Target, a HypC/HybG/HupF family hydrogenase formation chaperone from the Patescibacteria group: MCLTIPHKIIRLNDQVAIVKTAKQGEKQVSVAALSDLKIGDWVLVNANIAVQKIDAAEAKEINKMLI

Starting design, a 94-residue minibinder: SEEEYRARLRAEFEELEGKAYALLDELERQTDSEETRRFVRFYRLQLESGRRLLEIGQSERALSSVEKFVEILRAAVKNPDGPMEVFFRLMQQQ

The site spans the target's N-terminal loop (Met1 to Thr4), Ala33, the strands and turn from Leu44 to Gln52, and the C-terminal helix from Glu58 to Leu66. The binder lays its second helix across this surface, flanked by its third and fourth. All structures and binding effects described here are computed predictions, not measurements. Mutations are always in the binder, and each variant is built on and compared with the current lead, initially the starting design.

## Variant 1

Problem: Binder Arg38 in helix 2 only grazes target Met65, while binder Tyr43 (helix 2) and Ser65 (helix 3) make no lasting contact. Is p.Arg38Lys/p.Tyr43Phe/p.Ser65Asn a predicted upgrade?

Solution: Yes, an upgrade, and it becomes the current lead. Lys38 forms a salt bridge with target Glu61, Asn65 hydrogen-bonds to the backbone of target Cys2, and Phe43 stays out of contact. The new polar links plausibly anchor opposite ends of the site, though no mutation can be credited alone.

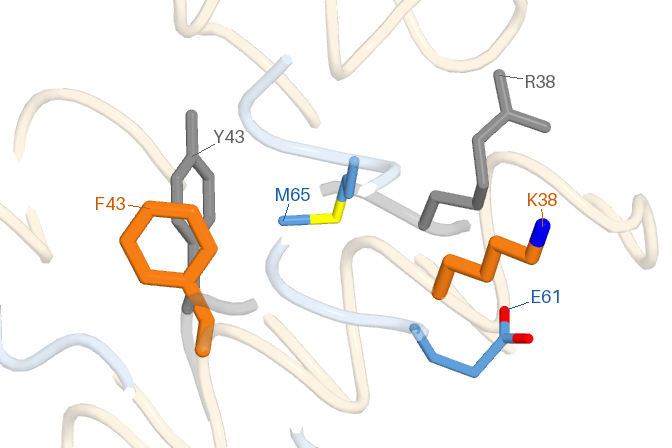
p.Arg38Lys/p.Tyr43Phe with target Glu61 and Met65, showing old side chains in gray, new ones in orange and target residues in blue. In every panel, a dashed line is a polar contact in that particular model; the text follows the consensus of the predictions, so the two can differ.

## Variant 2

Problem: Binder Glu48 in helix 2 brushes target Gln52. Is predicted binding enhanced by p.Glu48His?

Solution: No, diminished. His48 hydrogen-bonds to target Gln52, but binder Ser49 stops doing so, and binder Leu45 and Met84 lose packing on target Glu58 and Met65, respectively. The new bond may simply displace existing interactions.

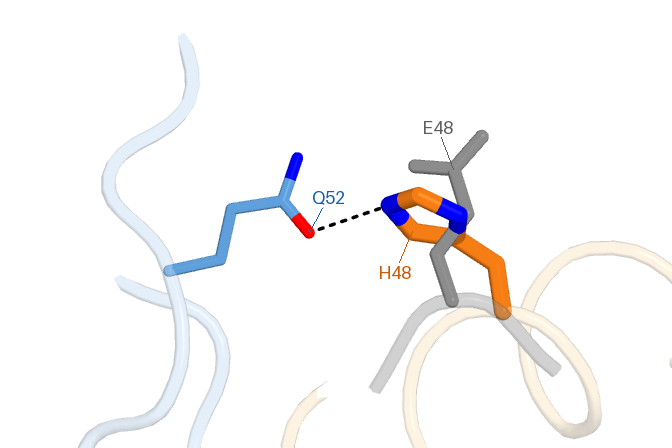
p.Glu48His beside target Gln52.

## Variant 3

Problem: In binder helix 2, Arg41 pairs with target Glu58, and Leu45 rests on target Glu58 and Ile62. Binder Phe87 in helix 4 covers target Leu3 and Leu66. Does p.Arg41Lys/p.Leu45Ala/p.Phe87Lys make a better binder in the model?

Solution: No, a worse one. Ala45 and Lys87 lose steady contact with the target. Lys41 lies on target Met65 and takes over the salt bridge to target Glu61 from binder Lys38. Uncovering the hydrophobic patch is a likely cost, although the three effects cannot be separated.

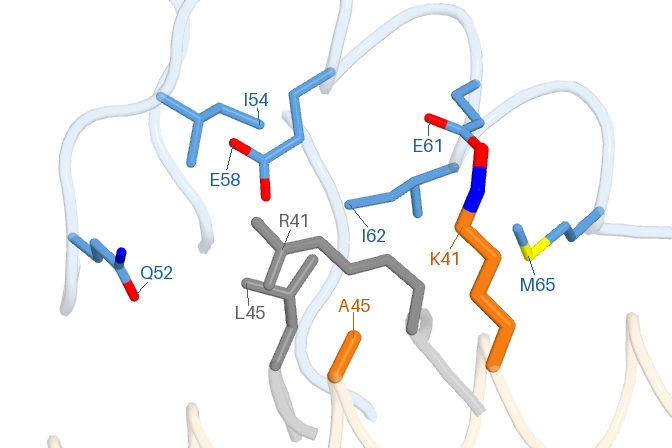
p.Arg41Lys/p.Leu45Ala with target Glu58, Glu61, Ile62 and Met65.

## Variant 4

Problem: Binder Ile56, at the end of helix 2, leans on target Ile49. Is p.Ile56Leu an upgrade in predicted binding?

Solution: Yes, and it becomes the current lead. Leu56 sits against target Ala33 instead, while binder Ser49 loses its hydrogen bond to target Gln52. Leucine favors helices and may fit this nonpolar edge better. The contacts alone are inconclusive, since Ile56 also reaches target Ala33 in the starting design.

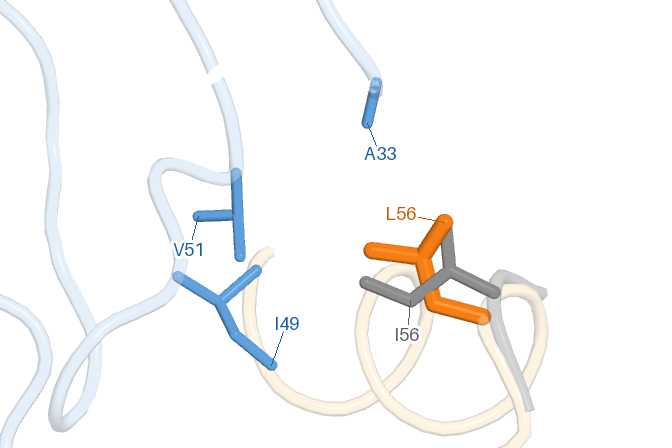
p.Ile56Leu with target Ala33, Ile49 and Val51.

## Variant 5

Problem: Binder Ser49, in helix 2, lies against target Thr4. Does p.Ser49Leu enhance modelled binding?

Solution: No, it is greatly diminished. Leu49 touches more of the target, adding Leu44 and Gln52 to Thr4. A bulky side chain probably crowds this partly polar spot, so the extra contact need not mean a better fit.

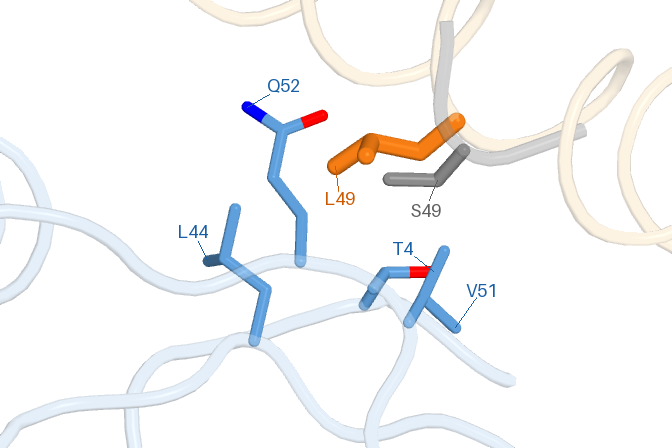
p.Ser49Leu among target Thr4, Leu44, Val51 and Gln52.

## Variant 6

Problem: Binder Tyr5 in helix 1 has no steady contact, binder loop residue Gln58 rests on target Ile49, and binder Phe88 in helix 4 skims target Met65 and Leu66. Does p.Tyr5Arg/p.Gln58Glu/p.Phe88His make a better predicted binder?

Solution: No, it is about the same, so the lead stays. Glu58 keeps the contact with target Ile49, and neither Arg5 nor His88 engages the target. These positions seem peripheral enough to accept such changes.

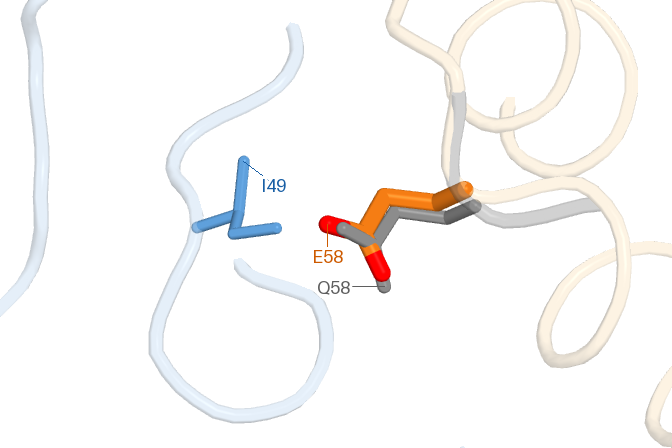
p.Gln58Glu beside target Ile49.

## Variant 7

Problem: Binder Met91 in helix 4 packs against target Met1 and Leu3. Is p.Met91Ile a predicted upgrade?

Solution: No, more of a sidegrade, and it is not kept. Ile91 retains only target Met1, where binder Ile72 also replaces binder Asn65 as a packing partner. A shorter hydrophobic side chain apparently suffices here.

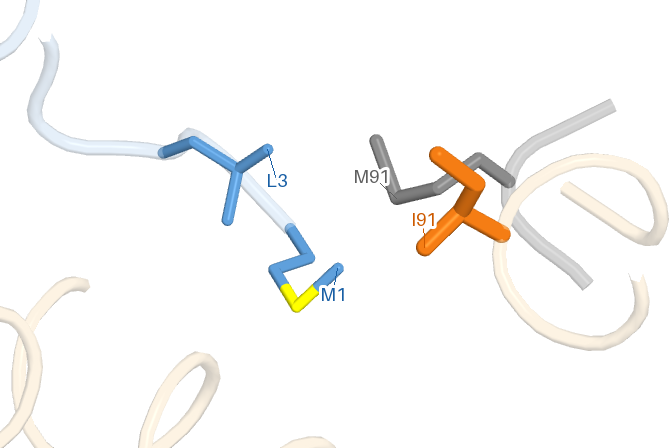
p.Met91Ile with target Met1 and Leu3.

## Variant 8

Problem: Binder Asn79 sits in a loop with no lasting target contact. Is computed binding enhanced by p.Asn79Glu?

Solution: No, essentially unaltered, and the lead stands. Glu79 makes no contact either, so its charge is presumably too distant to matter.

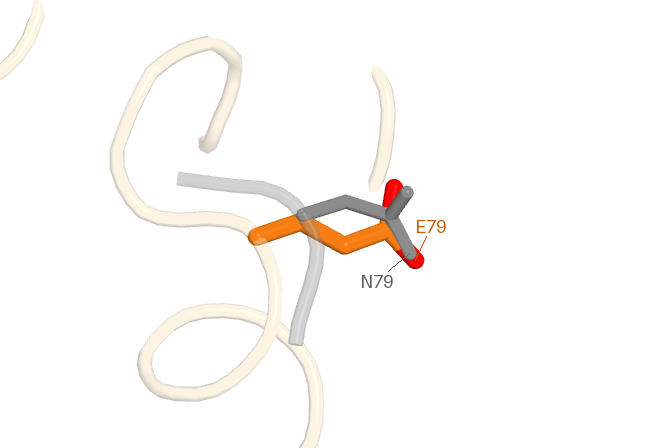
p.Asn79Glu, with no target residue close enough to be drawn.

## Variant 9

Problem: In binder helix 2, Arg52 lies on target Val51, and Leu53 on target Asn46 and Val51. Binder Gln58 meets target Ile49. Does p.Arg52Lys/p.Leu53His/p.Gln58Arg make a better binder in the model?

Solution: No, a worse one. Lys52 and His53 gain hydrogen bonds to the backbones of target Val51 and Asn46, respectively, and Arg58 still meets target Ile49. However, His53 does not reach target Val51, and binder Leu56 leaves target Ala33. The polar gains may not repay the lost nonpolar packing.

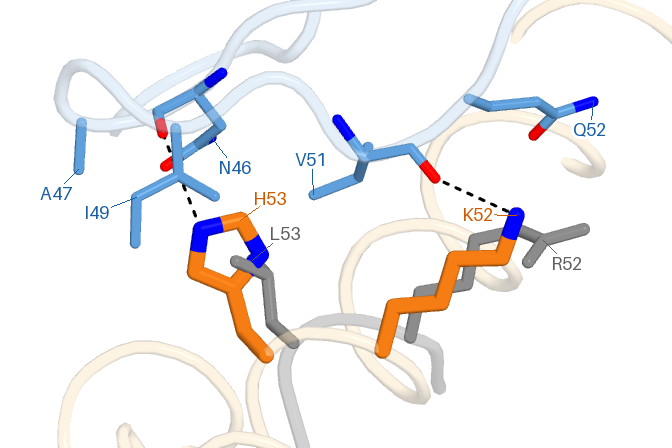
p.Arg52Lys/p.Leu53His with target Asn46, Ile49 and Val51.

## Variant 10

Problem: Binder Lys38 pairs with target Glu61, binder Glu48 brushes target Gln52, and binder Arg61 in helix 3 hydrogen-bonds to target Asn46. Is p.Lys38Gln/p.Glu48Thr/p.Arg61Tyr a predicted upgrade?

Solution: No, a large downgrade. Neutral Gln38 cannot form the salt bridge and only grazes target Met65, while Thr48 remains marginal. Tyr61 keeps a hydrogen bond to target Asn46 and presses on target Cys2, Asn46 and Ala47. Either the lost charges or the ring's bulk could be responsible.

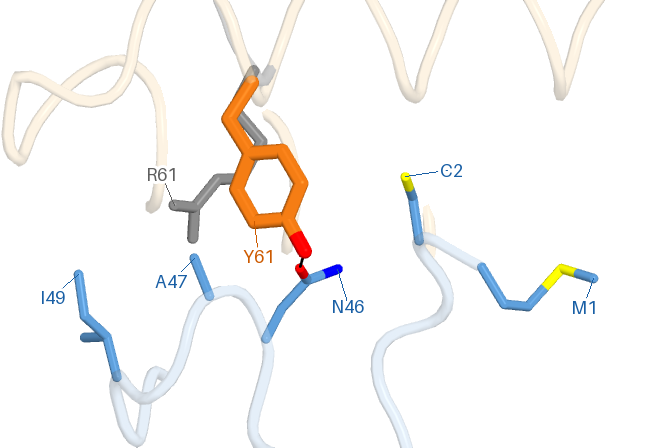
p.Arg61Tyr with target Cys2, Asn46 and Ala47.

## Variant 11

Problem: Binder Leu45 rests on target Glu58 and Ile62, binder Gln46 in helix 2 lies on target Thr4 and hydrogen-bonds to its backbone, and binder Arg61 bonds to target Asn46. Is predicted binding enhanced by p.Leu45Ile/p.Gln46Glu/p.Arg61His?

Solution: No, sharply diminished. Ile45 keeps the same partners, Glu46 adds a hydrogen bond to target Thr4, and His61 trades target Asn46 for packing on target Ala47. These modest shifts hardly explain the drop. One possibility is the cost of burying a negative charge at binder position 46.

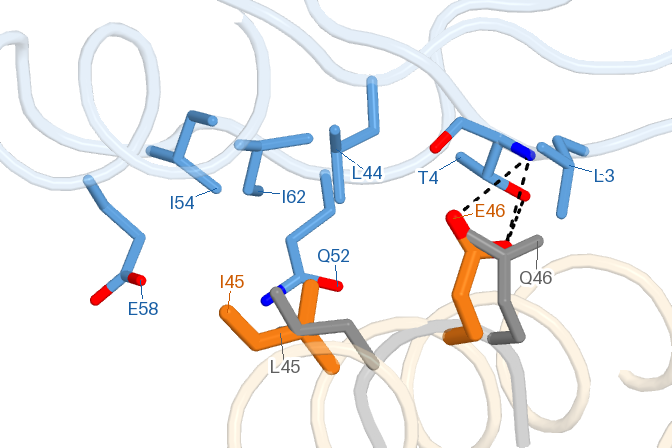
p.Leu45Ile/p.Gln46Glu with target Thr4, Glu58 and Ile62.

## Variant 12

Problem: Binder Gln58 rests on target Ile49 from the loop after helix 2. Does p.Gln58Glu alone make a better predicted binder?

Solution: No, it is hardly different and is not kept. The similarly shaped glutamate preserves that contact. As in variant 6, binder Arg61 loses its hydrogen bond to target Asn46 at no evident cost, suggesting that this bond is dispensable.

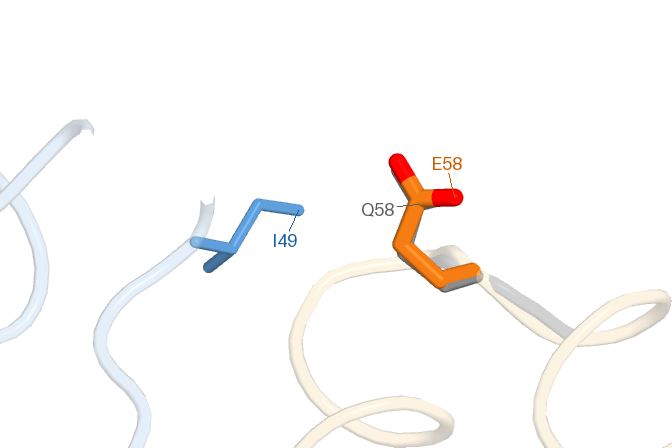
p.Gln58Glu next to target Ile49.

## Variant 13

Problem: Binder Leu53 packs against target Asn46 and Val51. Is p.Leu53Gln an upgrade in predicted binding?

Solution: No, a steep downgrade. Gln53 hydrogen-bonds to target Asn46, which binder Arg61 releases, but it loses target Val51, as His53 does in variant 9. This single mutation suggests that hydrophobic cover for the valine matters more than a polar partner for the asparagine.

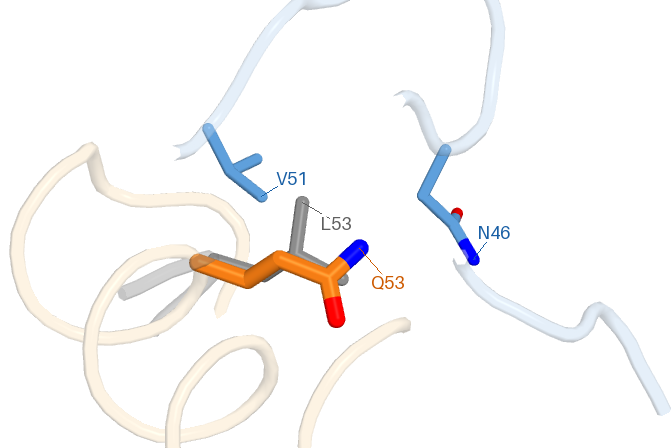
p.Leu53Gln with target Asn46 and Val51.

## Variant 14

Problem: Binder Phe42 in helix 2 nestles among target Leu3, Ile62, Met65 and Leu66. Binder Gln58 meets target Ile49, and binder Phe69 in helix 3 meets target Met1. Does p.Phe42Trp/p.Gln58Val/p.Phe69Ile enhance modelled binding?

Solution: No, it is greatly diminished. Trp42 keeps the same partners, but Val58 barely reaches target Ile49, and Ile69 leaves target Met1 and just skims target Leu3. The larger ring may overfill its pocket, or the smaller side chains may leave gaps.

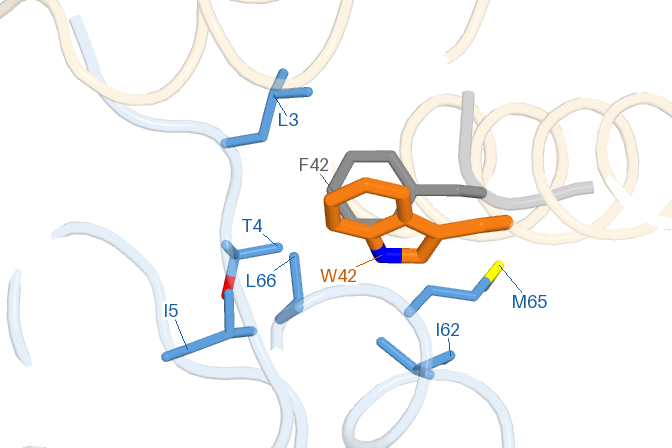
p.Phe42Trp among target Leu3, Ile62, Met65 and Leu66.

## Variant 15

Problem: Binder Met84 in helix 4 lies against target Met65. Does p.Met84Arg make a better binder in the model?

Solution: No, a worse one. Arg84 finds no steady partner, binder Phe87 shifts from target Leu3 to Met65, and binder Met91 loses target Met1 and Leu3. A charge beside this hydrophobic patch seems to unsettle helix 4.

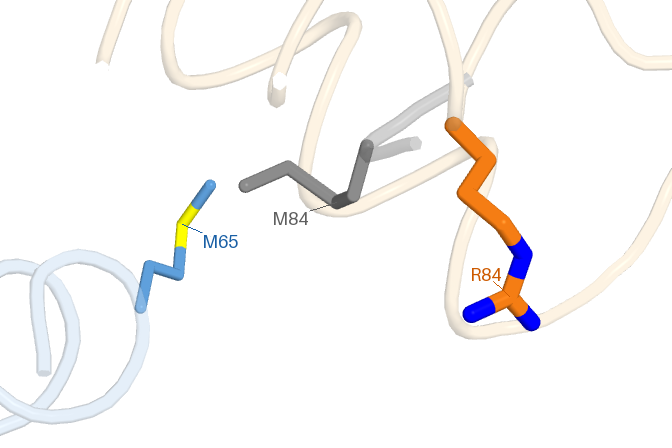
p.Met84Arg near target Met65.

## Variant 16

Problem: Binder Glu48 makes only glancing contact with target Gln52. Is p.Glu48Arg a predicted upgrade?

Solution: No, a downgrade. Arg48 grazes target Glu58 without forming a salt bridge. Binder Lys38 loses its bridge to target Glu61, and binder Met84 leaves target Met65. Every replacement of Glu48 appears in a poorer variant, hinting at an indirect role that its own contacts do not reveal.

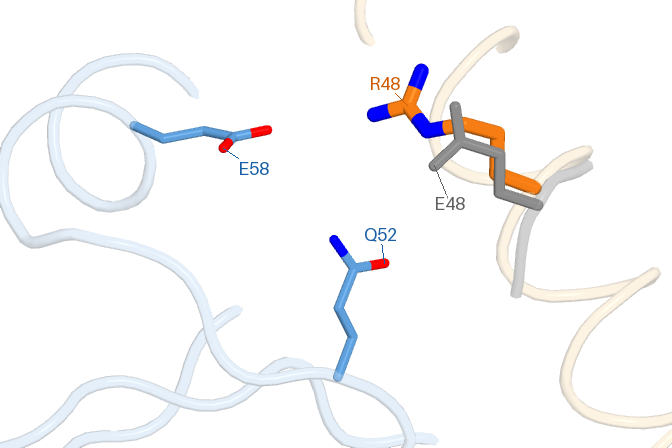
p.Glu48Arg with target Gln52 and Glu58.

## What the target wants

The best design overall is variant 4, which carries p.Arg38Lys/p.Tyr43Phe/p.Ile56Leu/p.Ser65Asn. It is predicted to bind far better than the starting design, with a confidently modelled interface.

Final sequence: SEEEYRARLRAEFEELEGKAYALLDELERQTDSEETRKFVRFFRLQLESGRRLLELGQSERALSNVEKFVEILRAAVKNPDGPMEVFFRLMQQQ

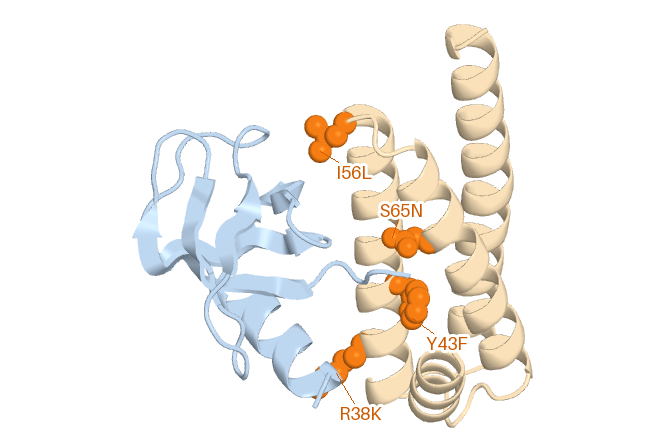
The final complex, with the target in pale blue, the binder in pale orange and side chains that differ from the start as orange spheres.

The predictions favor hydrophobic cover in two places. Binder Phe42, Leu45, Met84 and Phe87 enclose the patch formed by target Leu3, Ile62, Met65 and Leu66, with binder Phe69 and Met91 (or isoleucine at 91) on nearby target Met1. On the other side, binder Leu53 covers target Val51, and binder Leu56 meets target Ala33. Single mutations support the choices at binder positions 53, 56 and 84 most directly.

Around these patches, the models favor a small binder residue at 49 against target Thr4, and glutamate at binder position 48. Evidence from combined mutations also supports binder Lys38 facing target Glu61, binder Asn65 at the backbone of target Cys2, and keeping binder Gln46 and Arg61. Binder positions 58 and 79 tolerate glutamate.

The predictions argue against bulk at binder position 49, a polar side chain at 53, a positive charge at 84, and giving up hydrophobic packing to gain a hydrogen bond.